# Fitting an antibody to the DisA DAC domain

How can an antibody cover exposed hydrophobic side chains, satisfy the backbone of a glycine-containing loop and accommodate charges of both signs, all at once? This was the problem posed by a site on the DAC domain of DisA, the DNA integrity scanning protein of Mycobacterium tuberculosis. All structures and binding outcomes described here were computed, not measured.

Target sequence: RPTLREAVARLAPGTGLRDGLERILRGRTGALIVLGHDENVEAICDGGFSLDVRYAATRLRELCKMDGAVVLSTDGSRIVRANVQLVPDPSIPTDESGTRHRSAERAAIQTGYPVISVSHSMNIVTVYVRGERHVLTDS

Starting antibody Fv: VH: QVQLVQSGAEVKKPGASVKVSCKAFGYTFTSYMMHWVRQAPGQGLEWVGWIFPLLDITRYAQKFQGRVTMTRDTSISTAYMELSRLRSDDTAVYYCARSGSKATPNVILYWGQGTMVTVSS VL: DIQMTQSPSSVSASVGDRVTIACQASQSIYNRLNWYQQRPGKAPQLLIYKASSLHSGVPSRFSGSGSGTDFTLTINSLQPEDFATYYCQQSYSSRYTFGGGTKLEIK

Predicted complex (target, then binder):
């Protein structure tokens, strides 16, 4: 399971994931992205398309326009699922006020994988890992 | 209100190709997967593949990999399935079928009327 | 591709009977299992999704159960309109597969 530092490194400028997030922000759409897939992630997924296609930033942007979450493979090379309703354990505490941010924090705690929440209204990207959070800056 | 209208029956010789069309009505064509499923006379259902028209992404059953191509024309809300190097055991009814709604995106929900493809010498 | 094995391939039953149909996956598919009914000469129709959820308009005499690799469709109190072939189908993989079908016939 990655640390917050390792998760944030995957979002460094020049990475495919960073390019995808920048496209999402420019498109002024929200996003909920799980950076890993195993039995624990599968257990909190309700519905969603099973895609299993190679990752591309343009694909991520378009899929994030749909309701729900996009699930990437653990190494980030593939888009596994899209349009997923995340149903993490509601007893997991969160201080977040928005439904997307609350689901992201709970899912990250429950699965141990990084979860990214993008708020177009606040124009921010937040990474959640194991109860920690990091707001992504331009630099 | 959702309706899928397929092209008419086809008779082909072994070695030829067939292209079946499926015109969609009553929904946003690009927002749903379109599946193709076939059924040989007296036999079970066999999934051929899907296309996601929004992204022009396809996935085919391993058995059909290399012989099937699924395409779409978003300007006329139409999906196509082309099967090449036909043989007699490709004789079947070919259905297009749309995925379910937001709550059930991984089901196959609305089916076209089917297109009979007969492959004979 | 994930193999889906249905049993039995056919079953004869009378109106009012309870009928069970089994479906086994070659690997875990969690609850990503759908059931379809196909009447003669018609396209298939969705009965059950997510292993146990009834599709809208499906009579309550139909039920689904199971998870992982083993799944069951049950028809309680068989009716004349239930003569059909029944298929399970997994949607866990991006490459869907159907079971071989179970033909339900009147005795």
């Amino acid at each position: 399971r990655p640390t917050l530092r390792e998760a944030v490194a995957r979002l460094a400028p020049g990475t495919g994931l960073r390019d995808g997030l920048e496209r999402i922000l420019r498109g002024r759409t929200g996003a909920l992205i799980v950076l890993g897939h195993d039995e624990n992630v599968e257990a909190i997924c309700d519905g969603g398309f099973s895609l299993d296609v190679r990752y591309a930033a343009t694909r991520l942007r378009e899929l994030c326009k749909m309701d729900g979450a996009v699930v990437l493979s653990t190494d980030g090379s593939r888009i596994v699922r899209a349009n997923v309703q995340l149903v993490p354990d509601p007893s997991i505490p969160t201080d977040e006020s928005g439904t997307r941010h609350r689901s992201a924090e709970r899912a990250a705690i429950q699965t141990g994988y990084p979860v990214i929440s993008v708020s177009h209204s606040m124009n921010i990207v937040t990474v959640y890992v194991r109860g920690e959070r990091h707001v992504l800056t331009d630099s | 209100q959702v309706q899928l209208v397929q092209s008419g029956a086809e008779v082909k010789k072994p070695g030829a190709s067939v292209k079946v069309s499926c015109k969609a009505f009553g929904y946003t064509f690009t927002s749903y997967m379109m599946h193709w499923v076939r059924q040989a006379p007296g036999q079970g259902l066999e999934w051929v593949g899907w296309i996601f028209p929004l992204l022009d992404i396809t996935r085919y059953a391993q058995k059909f990999q290399g012989r099937v191509t699924m395409t779409r024309d978003t300007s006329i809300s139409t999906a196509y399935m082309e099967l090449s190097r036909l043989r007699s055991d490709d004789t079947a009814v070919y259905y297009c079928a749309r995925s379910g709604s937001k709550a059930t995106p991984n089901v196959i929900l609305y089916w076209g009327q089917g297109t009979m493809v007969t492959v004979s010498s | 591709d994930i193999q889906m094995t249905q049993s039995p391939s056919s079953v004869s039953a009378s109106v009012g009977d309870r009928v069970t149909i089994a479906c086994q996956a070659s690997q875990s598919i969690y609850n990503r299992l759908n059931w379809y009914q196909q009447r003669p000469g018609k396209a298939p129709q969705l009965l059950i999704y997510k292993a146990s959820s009834l599709h809208s308009g499906v009579p309550s005499r139909f039920s689904g159960s199971g998870s992982g690799t083993d799944f069951t469709l049950t028809i309680n109190s068989l009716q004349p309109e239930d003569f059909a072939t029944y298929y399970c189908q997994q949607s866990y993989s991006s490459r869907y597969t159907f079971g071989g079908g179970t033909k339900l016939e009147i005795k």

Residues are numbered sequentially along each chain, not by an antibody convention. Each step added mutations to the current lead and was judged against it.

## The heavy-chain loops around target F49 and L51

Step 1 combined heavy-chain R59W and P105W, and predicted binding was reduced. W59 kept the arginine's hydrogen bonds to the backbone of target L51 and D52 and added packing against D52. W105 covered target G48 and F49, as proline had, and also reached M66. However, heavy-chain L55 and I57 both lost contact with target R59, suggesting that the bulky rings disturbed packing elsewhere.

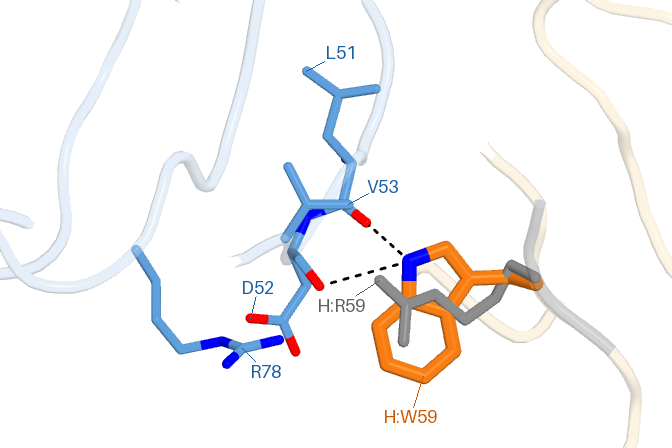
Heavy-chain R59W beside target L51, D52, V53 and R78, with the old side chain gray, the new one orange and target residues blue. Here and below, any dashes link polar atoms that lie close in one sampled model; the text counts only contacts that most of the models share.

With heavy-chain L54G and S99Q, step 2 was far less likely to bind, by the model. Glutamine packed against target F49, which serine had only grazed, while glycine gave up a faint contact with target E62. Despite new polar contacts elsewhere, heavy-chain L55 came away from target R59, and heavy-chain P105 from target F49. Glycine may have loosened CDR-H2, although neither mutation was tested alone.

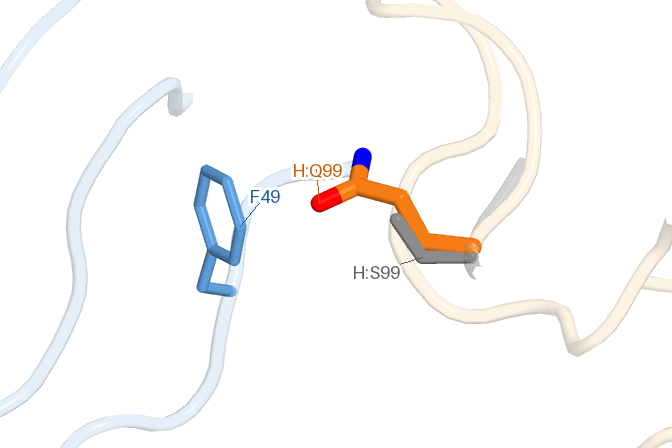
Heavy-chain S99Q beside target F49.

## The hydrophobic patch and the acidic helix

Step 3 introduced heavy-chain M33L and I57V with light-chain Y30F. Predicted binding improved, and this variant became the current lead. Heavy-chain L33 kept target F49 but lost L51, and heavy-chain V57 kept target V53 but lost R59. Light-chain F30 lay against target E39 and E42, as tyrosine had. The gains appeared at unchanged positions, where heavy-chain F52 met target L63 and heavy-chain L54 met target E62. CDR-H2 may therefore have settled more snugly.

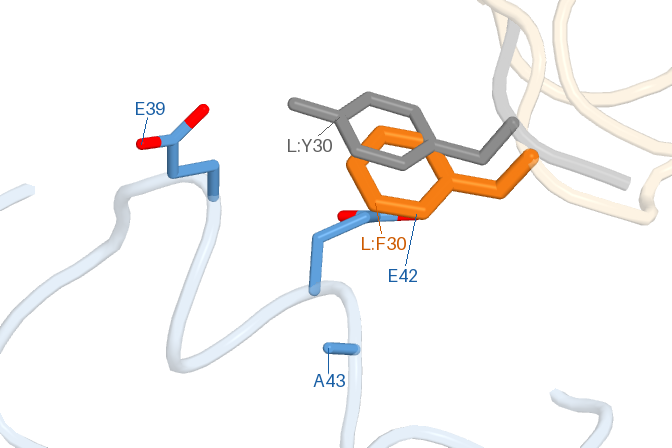
Light-chain Y30F beside target E39, E42 and A43.

## CDR-H3 and the target's glycine pair

Heavy-chain R59K, P105W and N106H left predicted binding essentially unchanged in step 4. Lysine added a salt bridge to target D52, tryptophan added packing on target M66 and a hydrogen bond to N83, and histidine formed a backbone hydrogen bond with target G48. The extra contacts brought no advantage, perhaps because burying polar groups costs them their interactions with water. The current lead stayed.

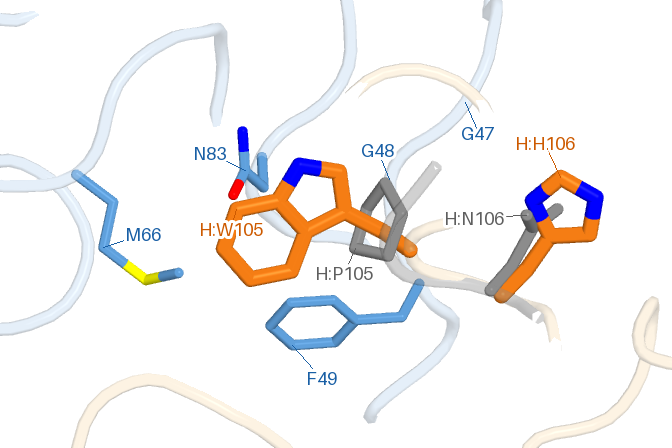
Heavy-chain P105W and N106H beside target G47, G48, F49, M66 and N83.

Step 5 paired heavy-chain N106E with light-chain Y92V and reduced predicted binding. Like the asparagine before it, glutamate only brushed the target loop. Valine preserved the backbone hydrogen bond to target R81 but lost the tyrosine's packing on E42, and light-chain R32 also stopped packing there. New backbone hydrogen bonds to target G47 and S50 apparently did not compensate.

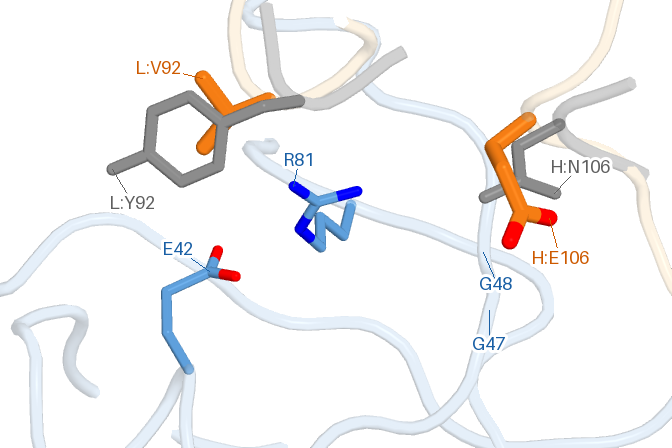
Light-chain Y92V and heavy-chain N106E beside target E42, G47, G48 and R81.

In step 6, heavy-chain A103G and N106D slightly improved predicted binding, and both were carried forward. G103 came just within reach of target G47, and D106 packed against target F49, whereas asparagine had only skimmed G48. Light-chain R32 shifted its backbone hydrogen bonding and packing from target E42 toward G47 and R81. A small adjustment in loop shape could explain the gain.

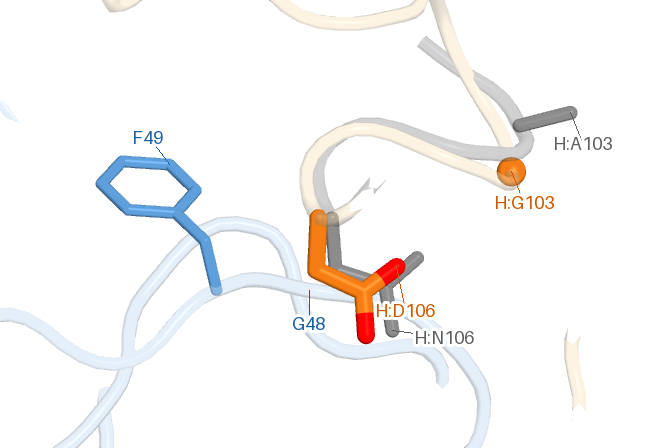
Heavy-chain N106D and A103G beside target G48 and F49.

## The surfaces around target M66 and E42

Step 7 tried heavy-chain S31L and light-chain I29V, with no appreciable change in predicted binding. Leucine, like serine, scarcely reached target M66, and light-chain position 29 made no lasting target contact in either form. These peripheral mutations were not retained.

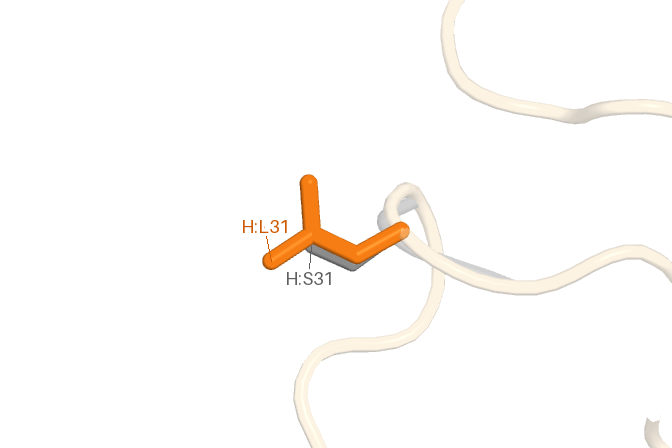
Close-up of heavy-chain S31L.

Heavy-chain F52Y and light-chain S94G made step 8 about as likely to bind as the current lead, by the model. Tyrosine kept target F49 but exchanged L63 and M66 for L51. Glycine lost the serine's packing on target S50 and L51 while keeping the hydrogen bond to S50, which came from the antibody backbone and needed no side chain. Gains and losses seemed to balance, and neither mutation was kept.

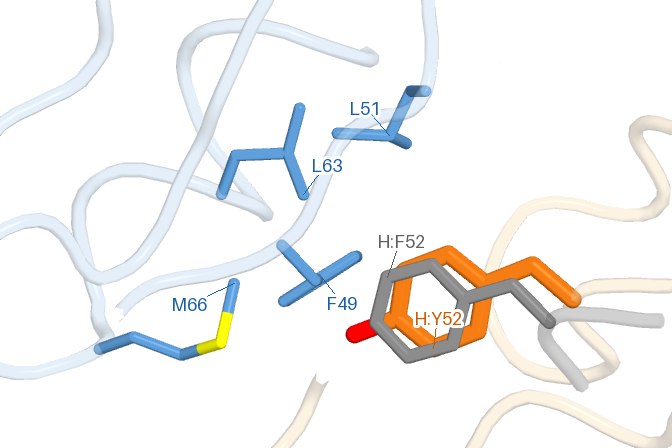
Heavy-chain F52Y beside target F49, L51, L63 and M66.

Step 9 combined heavy-chain F52I with light-chain Y92Q, and predicted binding was sharply reduced. Isoleucine held target F49 but lost L63 and M66 without picking up L51. Glutamine replaced ring packing on target E42 with hydrogen bonds to E42 and R81. Since step 8 had tolerated losing the L63 and M66 contacts, that loss alone was an unlikely explanation. Removing two aromatic rings may have mattered more.

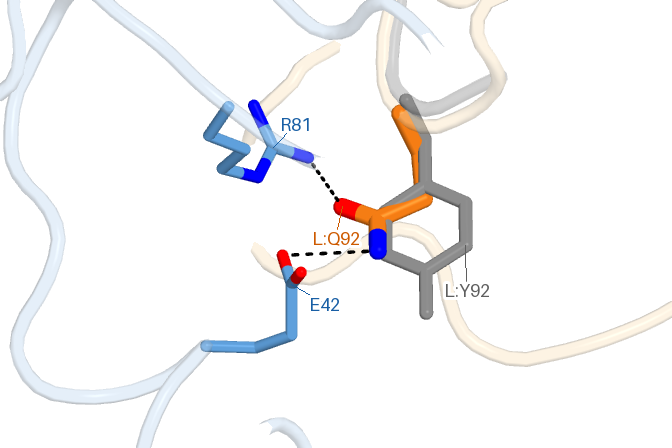
Light-chain Y92Q beside target E42 and R81.

Step 10 restored two starting residues through heavy-chain V57I and light-chain F30Y. Predicted binding was about the same, so the current lead stood. Isoleucine packed on target V53 as valine had, and either ring lay against target E39 and E42. There appeared to be room for the extra carbon and hydroxyl.

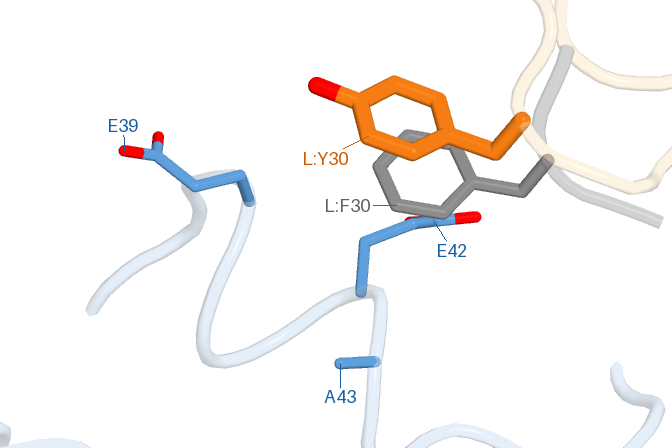
Light-chain F30Y beside target E39, E42 and A43.

## The central loop and its charged neighbors

Heavy-chain P105L and D106K, together with light-chain Y92K, made step 11 much less likely to bind, by the model. Leucine retained the proline's contacts. Heavy-chain K106 left target F49 and formed a salt bridge with E42, but sat near the target's positively charged R81. Light-chain K92 paired with target E39 while losing packing on E42 and the hydrogen bond to R81. Repulsion and lost packing plausibly outweighed the new salt bridges.

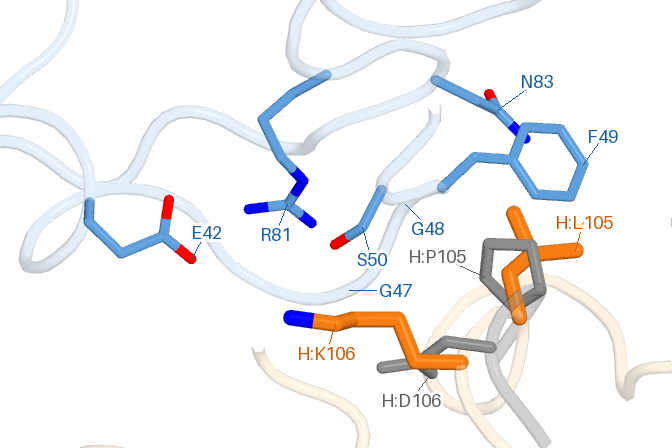
Heavy-chain D106K and P105L beside target E42, G47, G48, F49, S50, R81 and N83.

Step 12 brought together heavy-chain K102N and light-chain R32Q and S93Y, and predicted binding fell steeply. Asparagine lost the lysine's salt bridge to target D67. Glutamine lost the arginine's salt bridge to target E42 and its hydrogen bonds to the G47 and G48 backbone, while tyrosine, like serine, hardly touched target S50. Light-chain F30 also came off target E39 and E42, suggesting that the arginine had anchored this side of the interface.

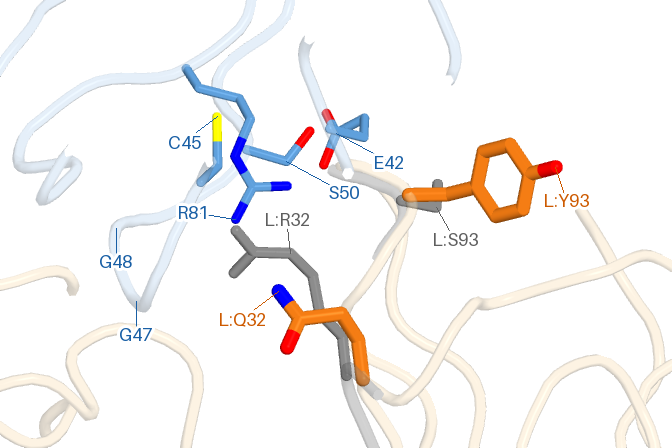
Light-chain R32Q and S93Y beside target E42, C45, G47, G48, S50 and R81.

Predicted binding held steady when step 13 introduced heavy-chain L33M and light-chain F30Y, and neither was adopted. Methionine packed on target F49 as leucine had, and tyrosine kept target E42 but not E39. Each mutation from step 3 had now been reversed in some pairing without a clear penalty, so none could be singled out for that earlier gain.

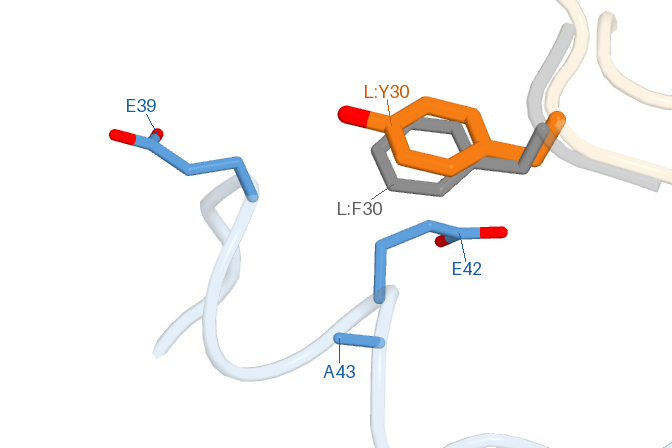
Light-chain F30Y beside target E39, E42 and A43.

Step 14 made heavy-chain K102G and P105A, which slightly improved predicted binding and were kept. Glycine gave up the salt bridge to target D67, but its backbone formed hydrogen bonds with target G48 and N83. Alanine retained the proline's packing on target G48 and F49, though not on N83. Smaller residues may have let CDR-H3 fit more closely against the target loop. The result also hinted that losing the D67 salt bridge did not by itself explain step 12.

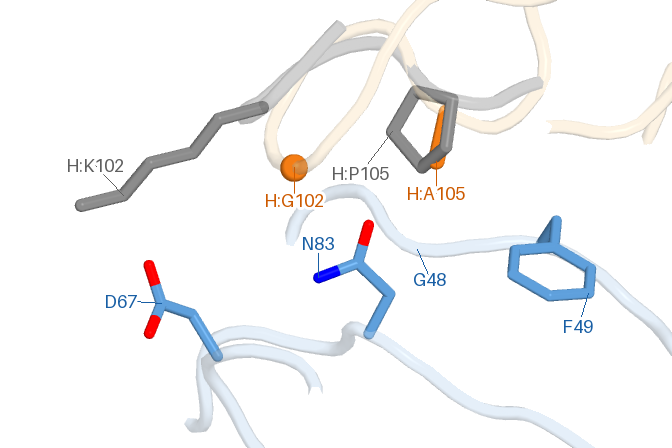
Heavy-chain P105A and K102G beside target G48, F49, D67 and N83.

## The whole interface

The step 14 variant was the best overall, and far more likely to bind than the starting antibody, by the model. It carried heavy-chain M33L, I57V, K102G, A103G, P105A and N106D with light-chain Y30F, and its interface was predicted with confidence.

Final antibody Fv: VH: QVQLVQSGAEVKKPGASVKVSCKAFGYTFTSYLMHWVRQAPGQGLEWVGWIFPLLDVTRYAQKFQGRVTMTRDTSISTAYMELSRLRSDDTAVYYCARSGSGGTADVILYWGQGTMVTVSS VL: DIQMTQSPSSVSASVGDRVTIACQASQSIFNRLNWYQQRPGKAPQLLIYKASSLHSGVPSRFSGSGSGTDFTLTINSLQPEDFATYYCQQSYSSRYTFGGGTKLEIK

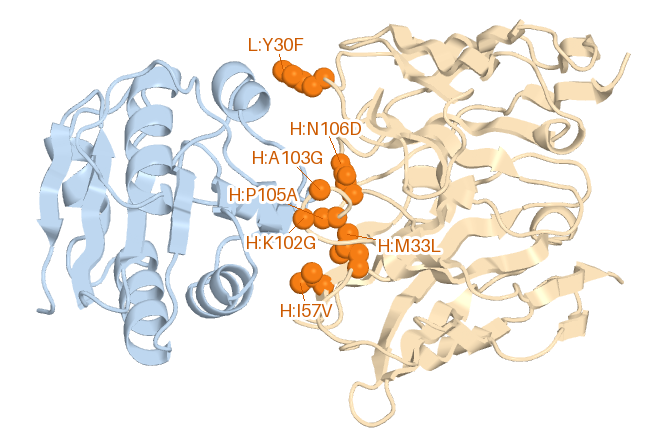
The final complex, with the target pale blue, the antibody pale orange and side chains that differ from the start as orange spheres.

On the heavy chain, the predictions favored hydrophobic coverage of target F49, L51, V53, L63 and M66, supplied by L33, W50, F52, L55 and V57. Conservative exchanges were tolerated at positions 33 and 57, as was either phenylalanine or tyrosine at 52. In CDR-H3, they modestly favored small residues at 102, 103 and 105 with aspartate at 106, lying along the target loop.

On the light chain, they favored aromatic rings at 30 and 92 against target E42, and arginine at 32 to engage both that glutamate and the loop backbone. Light-chain K50 paired with target D46 but was never varied.

Because mutations came in groups, the warnings remained inferences. The predictions argued against replacing light-chain R32 or Y92, removing the ring at heavy-chain 52, combining heavy-chain L54G with S99Q, and placing lysine near target R81. They generally favored preserving close packing over adding polar contacts at its expense.